Side-chain replacements in a minibinder against a MarR family regulator

The binder covered a mostly helical surface of its target, a MarR family transcriptional regulator from Oscillospiraceae. Phenylalanines, leucines and methionines made much of this surface hydrophobic, with polar and charged side chains set among and around them. All structures and effects on binding were computed, and none was measured.

Target sequence: MNDKTAQRFGEVFRRFFETGYMDDLAELFQGESKVIVYLSTAEGIVYPSDISRDLMISRQRVTSVLSTMEKKGFVSLVRDPEDKRRVQVKLLPKGEKSIEEKQQRLEKYFSVFVDALGEENLKNLLDSSEKAVAALEHTMKGSSQTV

Starting binder sequence: MSRREQLIIAFGIFLALRYIGKIIKRFLAGEEFTEEVLRKLREDLRENELAALWFILRQAKKAGDEDVEEIREKLREFRRR

Predicted structure:
Amino acid sequence: MNDKTAQRFGEVFRRFFETGYMDDLAELFQGESKVIVYLSTAEGIVYPSDISRDLMISRQRVTSVLSTMEKKGFVSLVRDPEDKRRVQVKLLPKGEKSIEEKQQRLEKYFSVFVDALGEENLKNLLDSSEKAVAALEHTMKGSSQTV
Amino acid sequence: MSRREQLIIAFGIFLALRYIGKIIKRFLAGEEFTEEVLRKLREDLRENELAALWFILRQAKKAGDEDVEEIREKLREFRRR
Repeated sequence: MNDKTAQRFGEVFRRFFETGYMDDLAELFQGESKVIVYLSTAEGIVYPSDISRDLMISRQRVTSVLSTMEKKGFVSLVRDPEDKRRVQVKLLPKGEKSIEEKQQRLEKYFSVFVDALGEENLKNLLDSSEKAVAALEHTMKGSSQTV
Repeated sequence: MSRREQLIIAFGIFLALRYIGKIIKRFLAGEEFTEEVLRKLREDLRENELAALWFILRQAKKAGDEDVEEIREKLREFRRR
């Protein structure tokens, strides 16, 4: 890669970091936001163990996050009528609204990006990426590098 | 290519850039990239990918998209990996 190409790559990368999308994206991956998104998609009864399993978050962390969310009015924890040792987790309207604006902004960022590139450039990006990954996989499959 | 597929690709690109940014930040802080650090970075990537799939599912449900069940199957497959 020549110096002009490397400088161009660095400048494009820097401009991505300077947009506001990183903050909005990071908020979706905070513990509370992950749980809200999960609950909003759930079909049926949700227990803390389901959240831990499906989001790959420790049971201890799930309990802590849910306690905080209950105090904020984002969820309710309701004793299970068939097993009093368990609680059901229910998403409340306040919890749902807490992320709606940020999710709408992210969707707008994605749409702007998609519209700017167009379908052909997105396909070319995917095809080129797949070629690169396949070449790496081929190089790595037949050999184990033990260090 | 459907509009949803285009948005999923854009989301994936944005996540990749976020992950690269995390690596750069750790490097500039003087961290050694031991096997343990690399393992934690891979776990973080997997968690972010999983969270993105749940976000995509939410968007499909709110739009009334017929793809909701397809996305749920991808989530189940992801967890089995």

The starting binder had 81 residues in three helices. Helix 1 lay along hydrophobic target residues including Phe13, Leu25, Phe110 and Phe113. Helix 2 covered target Phe29, Tyr38 and Leu55, and helix 3 added salt bridges. Each trial was built on and compared with the best design so far, called the reference. Below, residues belong to the binder unless assigned to the target.

Trial 1 put isoleucine in place of Glu47, proline in place of Arg58 and tyrosine in place of Arg79. Predicted binding was far weaker, and no reliable complex emerged. The original residues had formed salt bridges with target Lys34, Glu96 and Asp54, respectively. Losing these charges, or distorting helix 2 with proline, could have been responsible.

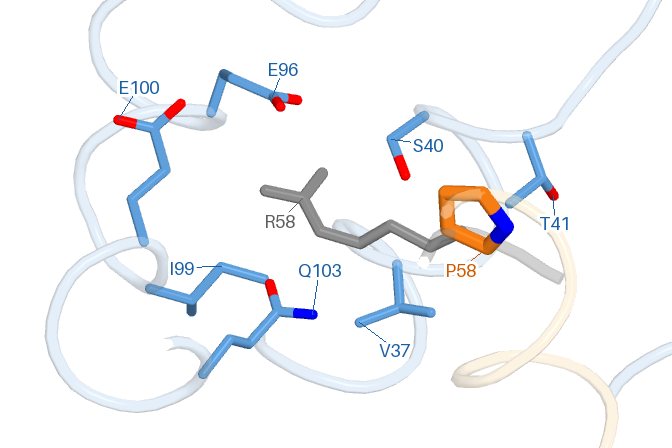
Proline (orange) in place of Arg58 (gray), laid onto the reference pose, with target residues including Ser40, Glu96 and Gln103 in blue. In every panel, a dashed line is a polar contact in that particular model; a bond that most other predictions lack is treated as absent in the text.

In trial 2, lysine in place of Ile20 sharply decreased predicted affinity. This helix 1 isoleucine had rested against target Phe13, and the variant could not be placed with confidence. A charged group was probably costly to bury beside an aromatic patch.

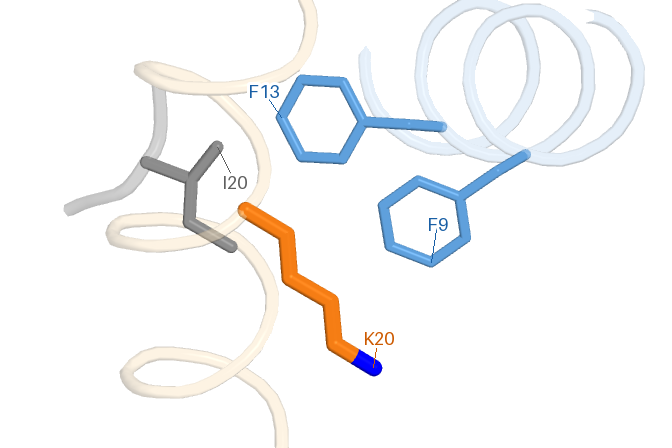
Lysine in place of Ile20, near target Phe9 and Phe13.

Tyrosine in place of Arg3, in trial 3, left predicted affinity essentially unchanged and was not kept. Near the start of helix 1, a hydrogen bond to target Ser111 and a salt bridge to target Asp115 gave way to packing against target Glu107. Those polar links therefore appeared replaceable.

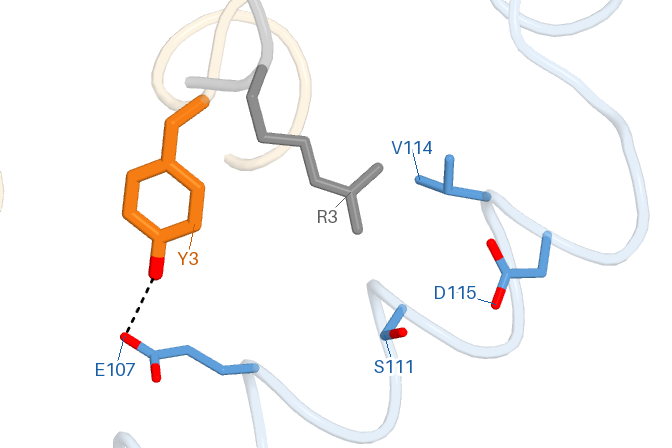
Tyrosine in place of Arg3, with target Glu107, Ser111 and Asp115.

Trial 4 combined valine in place of Ile9, lysine in place of Leu15 and valine in place of Ala51. Predicted binding was much weaker, with no dependable pose. Ile9 had touched target Leu126, Leu15 target Leu25 and Phe29, and Ala51 target Phe29 and Lys34. Charge or extra bulk around target Phe29 was a plausible cause, though neither was tested alone.

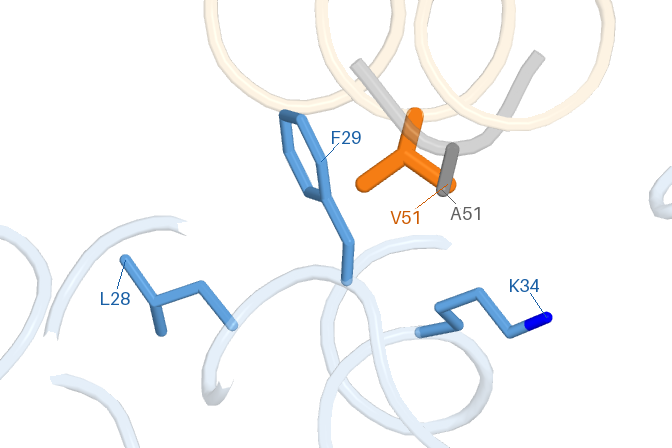
Valine in place of Ala51, beside target Leu28, Phe29 and Lys34.

With asparagine in place of Ala16 in trial 5, predicted affinity increased greatly. The alanine, on helix 1, had made no lasting contact, whereas asparagine hydrogen-bonded to target Ser129 and packed against it and target Val133. Its short amide seemed well matched to the serine hydroxyl. Ile9, Ala10 and Ile13 also gained hydrophobic contacts, although some contacts elsewhere lapsed. This design became the reference.

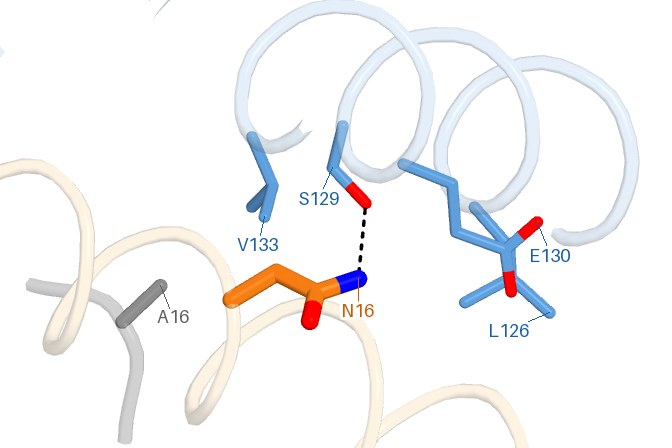
Asparagine in place of Ala16, with target Ser129 and Val133.

Trial 6 introduced asparagine in place of Met1, valine in place of Phe11 and glutamine in place of Arg58. Predicted affinity decreased steeply. Position 1 let go of target Glu119 and Lys123, and valine reached target Phe110 but no longer target Leu25 or Phe29. Glutamine only leaned on target Gln103, without arginine's hydrogen bonds or its bridge to target Glu96. The shorter side chains apparently lacked reach.

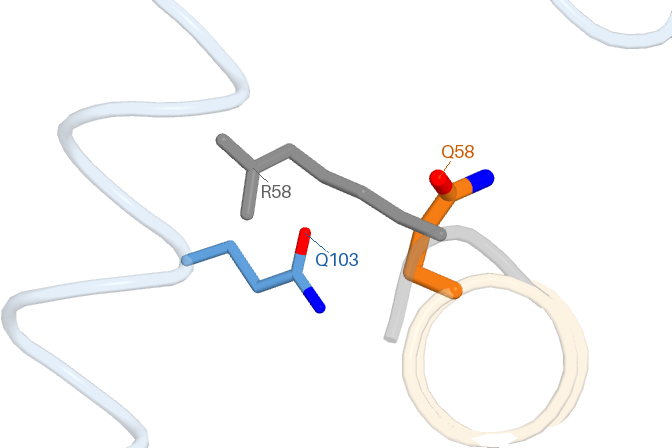
Glutamine in place of Arg58 near target Gln103, with the reference binder laid onto the new pose.

Glycine in place of Arg42 made predicted binding far weaker in trial 7, and no convincing complex formed. The arginine had sat near the like charge of target Lys141, so its contacts did not explain the result. Flexible glycine may have destabilized helix 2.

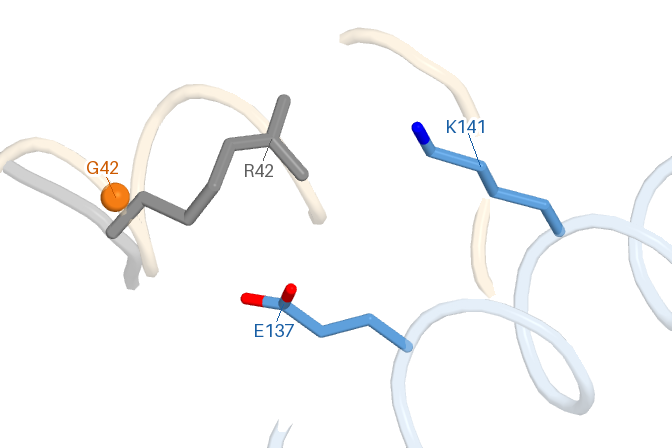
Glycine in place of Arg42, laid onto the reference pose near target Glu137 and Lys141.

Trial 8 put alanine in place of Asn16, phenylalanine in place of Tyr19 and proline in place of Phe33. A large decrease in predicted affinity followed. The helix 1 positions lost their hydrogen bonds to target Ser129 and Glu137 and their packing against target Val133, while loop position 33 left target Met140. Undoing the gain of trial 5 probably contributed.

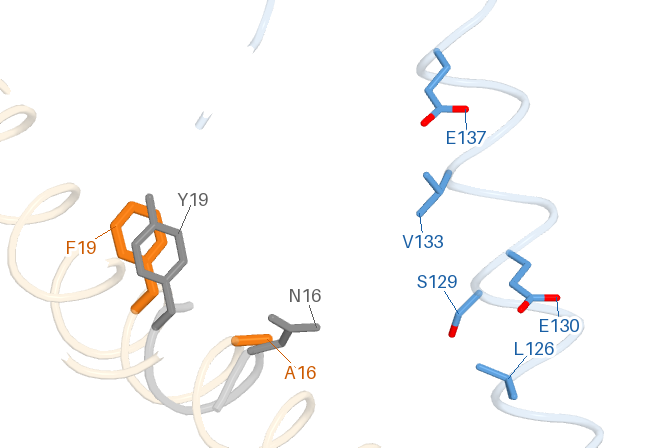
Alanine in place of Asn16 and phenylalanine in place of Tyr19, with target Ser129, Val133 and Glu137.

In trial 9, glutamate in place of Arg3, leucine in place of Phe11 and phenylalanine in place of Asn16 gave much weaker predicted binding. The binder shifted, and positions 3 and 16 disengaged. Leucine kept target Phe29 but traded target Leu25 and Phe110 for target Leu106. Phenylalanine could not supply the hydrogen bond to target Ser129, and glutamate may have been repelled by target Asp115.

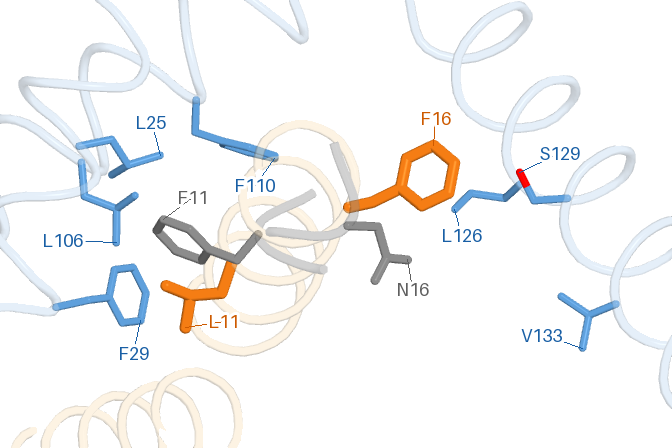
Leucine in place of Phe11 and phenylalanine in place of Asn16, with target Phe29, Phe110 and Ser129.

Trial 10 tested tyrosine in place of Leu17. Predicted affinity decreased greatly, and the binder's placement became uncertain. The leucine, on helix 1, had lain against target Phe16, in an aromatic cluster that perhaps had neither room for a ring nor a partner for its hydroxyl.

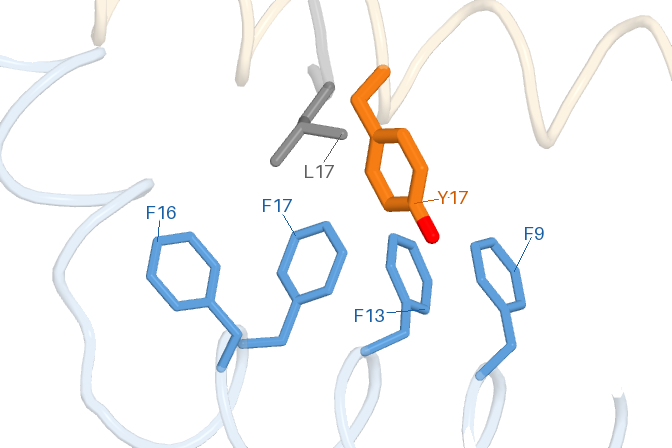
Tyrosine in place of Leu17, among target Phe9, Phe13, Phe16 and Phe17.

Trial 11 brought arginine in place of Asn16, isoleucine in place of Phe33 and phenylalanine in place of Leu38. Predicted binding was far weaker, without a trustworthy pose. Phe33 had contacted target Met140, which Leu38 only grazed. A long, charged arginine may have fitted poorly where asparagine had met target Ser129 and Val133.

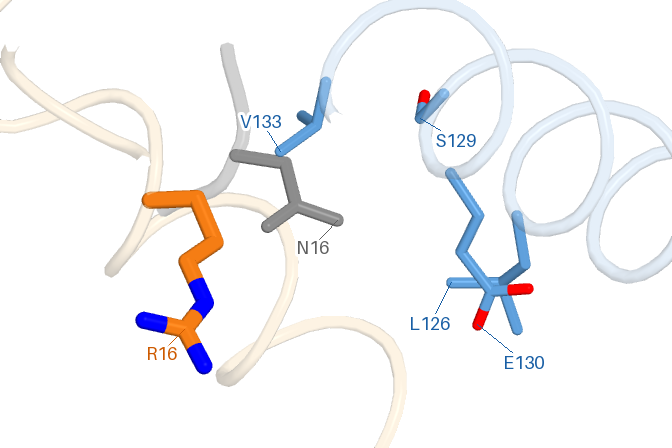
Arginine in place of Asn16, near target Ser129 and Val133.

For trial 12, leucine in place of Gln6 accompanied alanine in place of Asn16 and phenylalanine in place of Tyr19. Predicted affinity decreased sharply. Position 6 moved from target Val114 and Leu122 to target Phe110. As in trial 8, the hydrogen bonds to target Ser129 and Glu137 vanished, which suggested a shared cause.

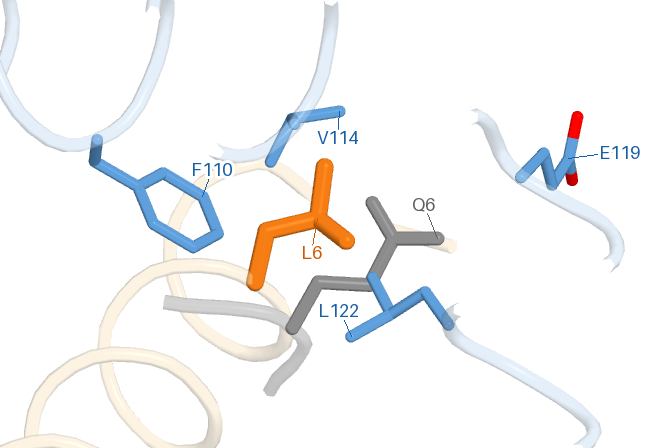
Leucine in place of Gln6, with target Phe110, Val114 and Leu122.

Phenylalanine in place of Glu35 made no appreciable difference to predicted binding in trial 13 and was not retained. The glutamate, early in helix 2, had only brushed target Lys141, and the ring found no stable partner. The position seemed too peripheral to matter much.

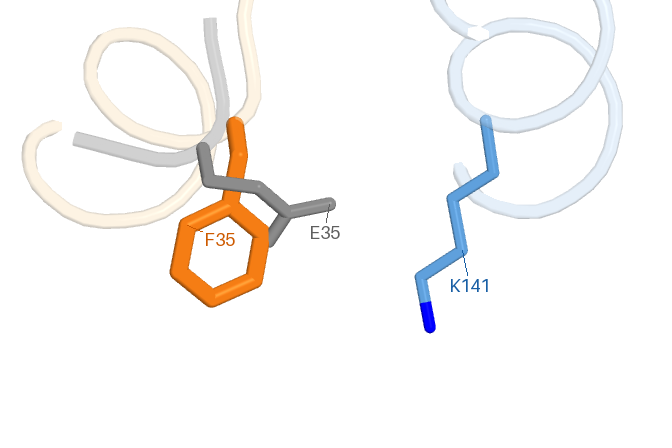
Phenylalanine in place of Glu35, near target Lys141.

Trial 14 used methionine in place of Phe11, histidine in place of Asp44 and leucine in place of Arg58. Predicted binding was much weaker, and no pose was credible. Asp44 had scarcely reached target Gln30, so the likelier causes were the loss of the ring against target Leu25, Phe29 and Phe110 and of arginine's polar links to target Ser40, Glu96 and Gln103.

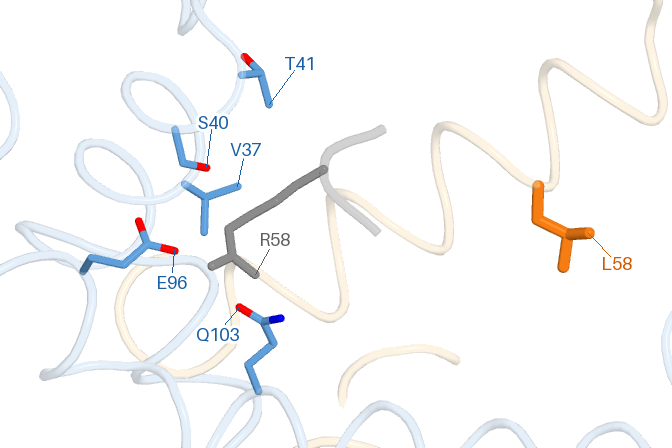
Leucine in place of Arg58, laid onto the reference pose near target Ser40, Glu96 and Gln103.

Trial 15 combined isoleucine in place of Phe33, phenylalanine in place of Leu38 and tyrosine in place of Trp54. Predicted binding was stronger. Position 33 released target Met140, but the larger side chain at 38 now packed against target Glu137 and Met140. Tyr54 still covered target Tyr38, Asp54 and Leu55, though without tryptophan's contact with target Thr41 or its hydrogen bond to the target backbone. No replacement could be credited alone, and all three entered the reference. Since two had also appeared in trial 11, arginine at 16 became the likely cause of that earlier decrease.

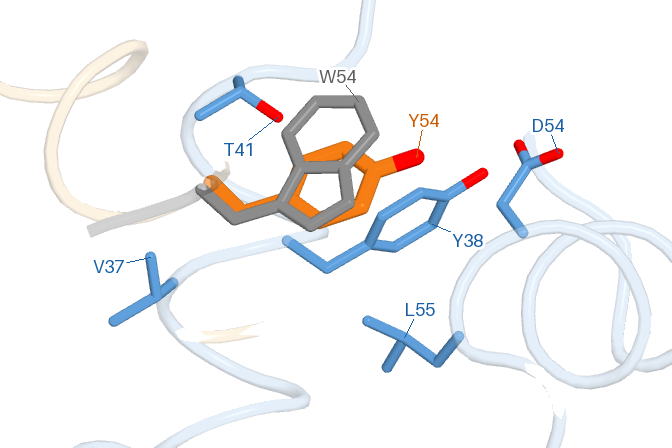
Tyrosine in place of Trp54, with target Tyr38, Asp54 and Leu55.

In trial 16, valine in place of Ile9, methionine in place of Lys25 and glycine in place of Ala51 left predicted affinity about level, so the reference stood. Valine preserved packing with target Leu122 and Leu126, position 25 stayed off the target, and glycine only skimmed target Phe29 and Lys34. This tolerance of valine at 9 pointed to the other replacements as the trouble in trial 4.

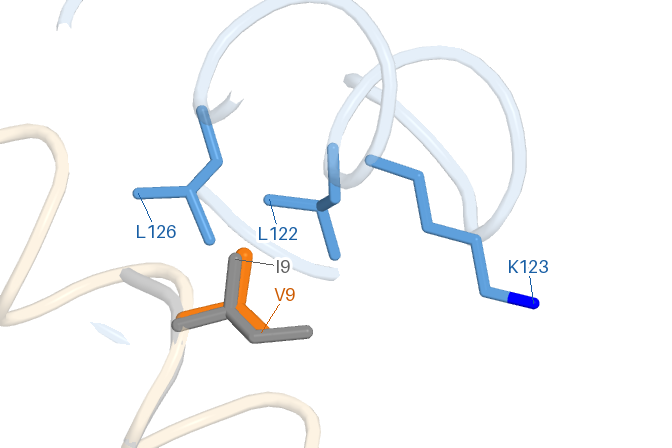
Valine in place of Ile9, beside target Leu122 and Leu126.

Trial 17 put phenylalanine in place of Lys25, arginine in place of Glu47 and proline in place of Leu57. Predicted affinity decreased greatly, and the complex could not be modelled reliably. Glu47 had paired with target Lys34 and Arg61, which would be expected to repel arginine. Proline may also have bent helix 2 where leucine had met target Thr41.

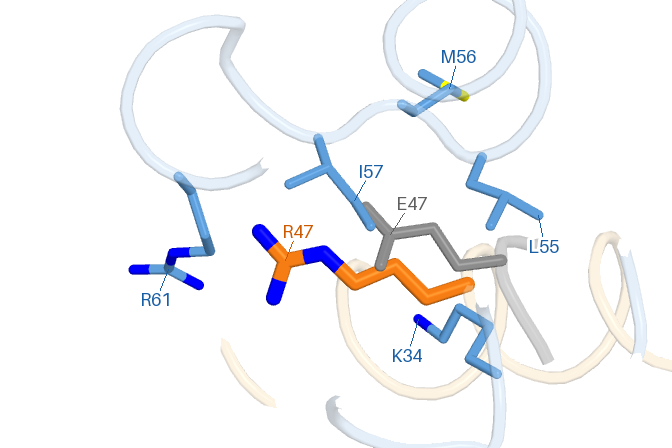
Arginine in place of Glu47, near target Lys34 and Arg61.

With tyrosine in place of Gln6 in trial 18, predicted binding was weaker. Tyrosine kept the contacts with target Val114 and Leu122, packed against target Phe110 and hydrogen-bonded to its backbone. Nearby, Arg3 turned from target Ser111 and Asp115 to target Glu107. A similar exchange had been harmless in trial 3, so the contacts offered no clear explanation.

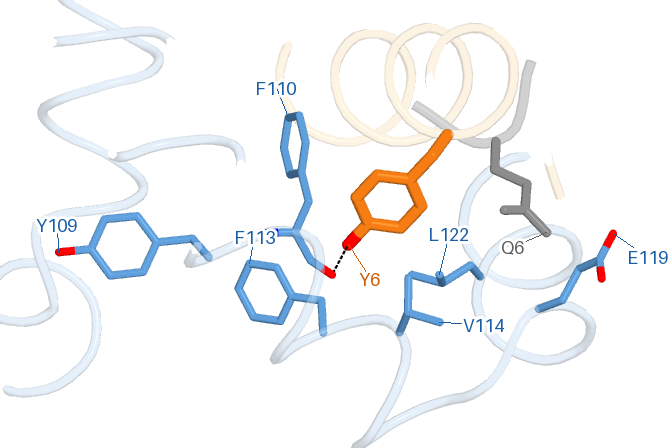
Tyrosine in place of Gln6, with target Phe110, Val114 and Leu122.

Trial 19 introduced lysine in place of Arg3, tyrosine in place of Leu15 and phenylalanine in place of Arg46. The decrease in predicted affinity was large. Position 46 still touched target Met56, but lysine lost the links to target Ser111 and Asp115, and tyrosine lost leucine's contact with target Phe29. Given the earlier tolerance at position 3, a bulkier, more polar residue at 15 was the likelier cause.

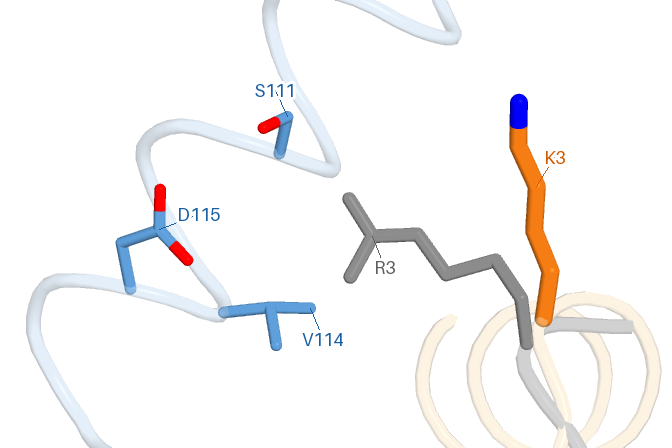
Lysine in place of Arg3, near target Ser111 and Asp115.

The best design was that of trial 15, with far stronger predicted binding than the start and a confidently modelled interface. It carried asparagine in place of Ala16, isoleucine in place of Phe33, phenylalanine in place of Leu38 and tyrosine in place of Trp54.

Final binder sequence: MSRREQLIIAFGIFLNLRYIGKIIKRFLAGEEITEEVFRKLREDLRENELAALYFILRQAKKAGDEDVEEIREKLREFRRR

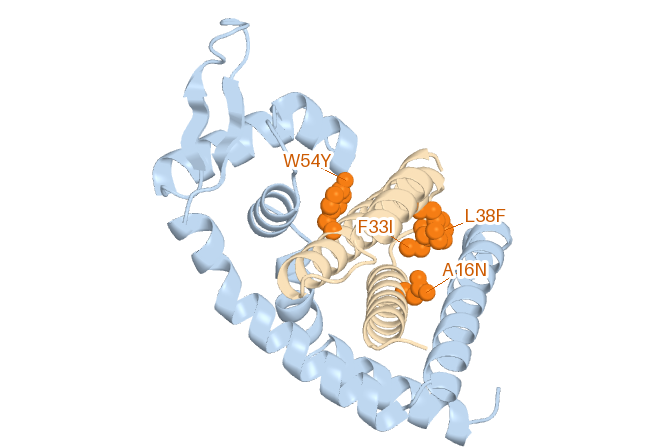
The final complex, with the target pale blue, the binder pale orange and side chains that differ from the start as orange spheres.

Overall, the predictions favored a hydrophobic face on helix 1, with phenylalanine at 11 and aliphatic residues at 15, 17 and 20, supported by well-placed polar groups. The clearest of these was a short amide at 16 for target Ser129. Evidence from combined replacements also favored tyrosine at 19 for target Glu137, glutamate at 47 for target Lys34 and Arg61, arginine at 58 for target Ser40, Glu96 and Gln103, aromatic rings at 38 and 54, and a small residue at 51. Positions 3, 9, 25 and 35 tolerated some change. The predictions disfavored lysine at 20, tyrosine at 6 or 17, and glycine at 42, where arginine bridged to target Glu137 in the final model. Less directly, they argued against charged or bulky residues at 15 and 16, charge reversal at 47 and proline within helix 2.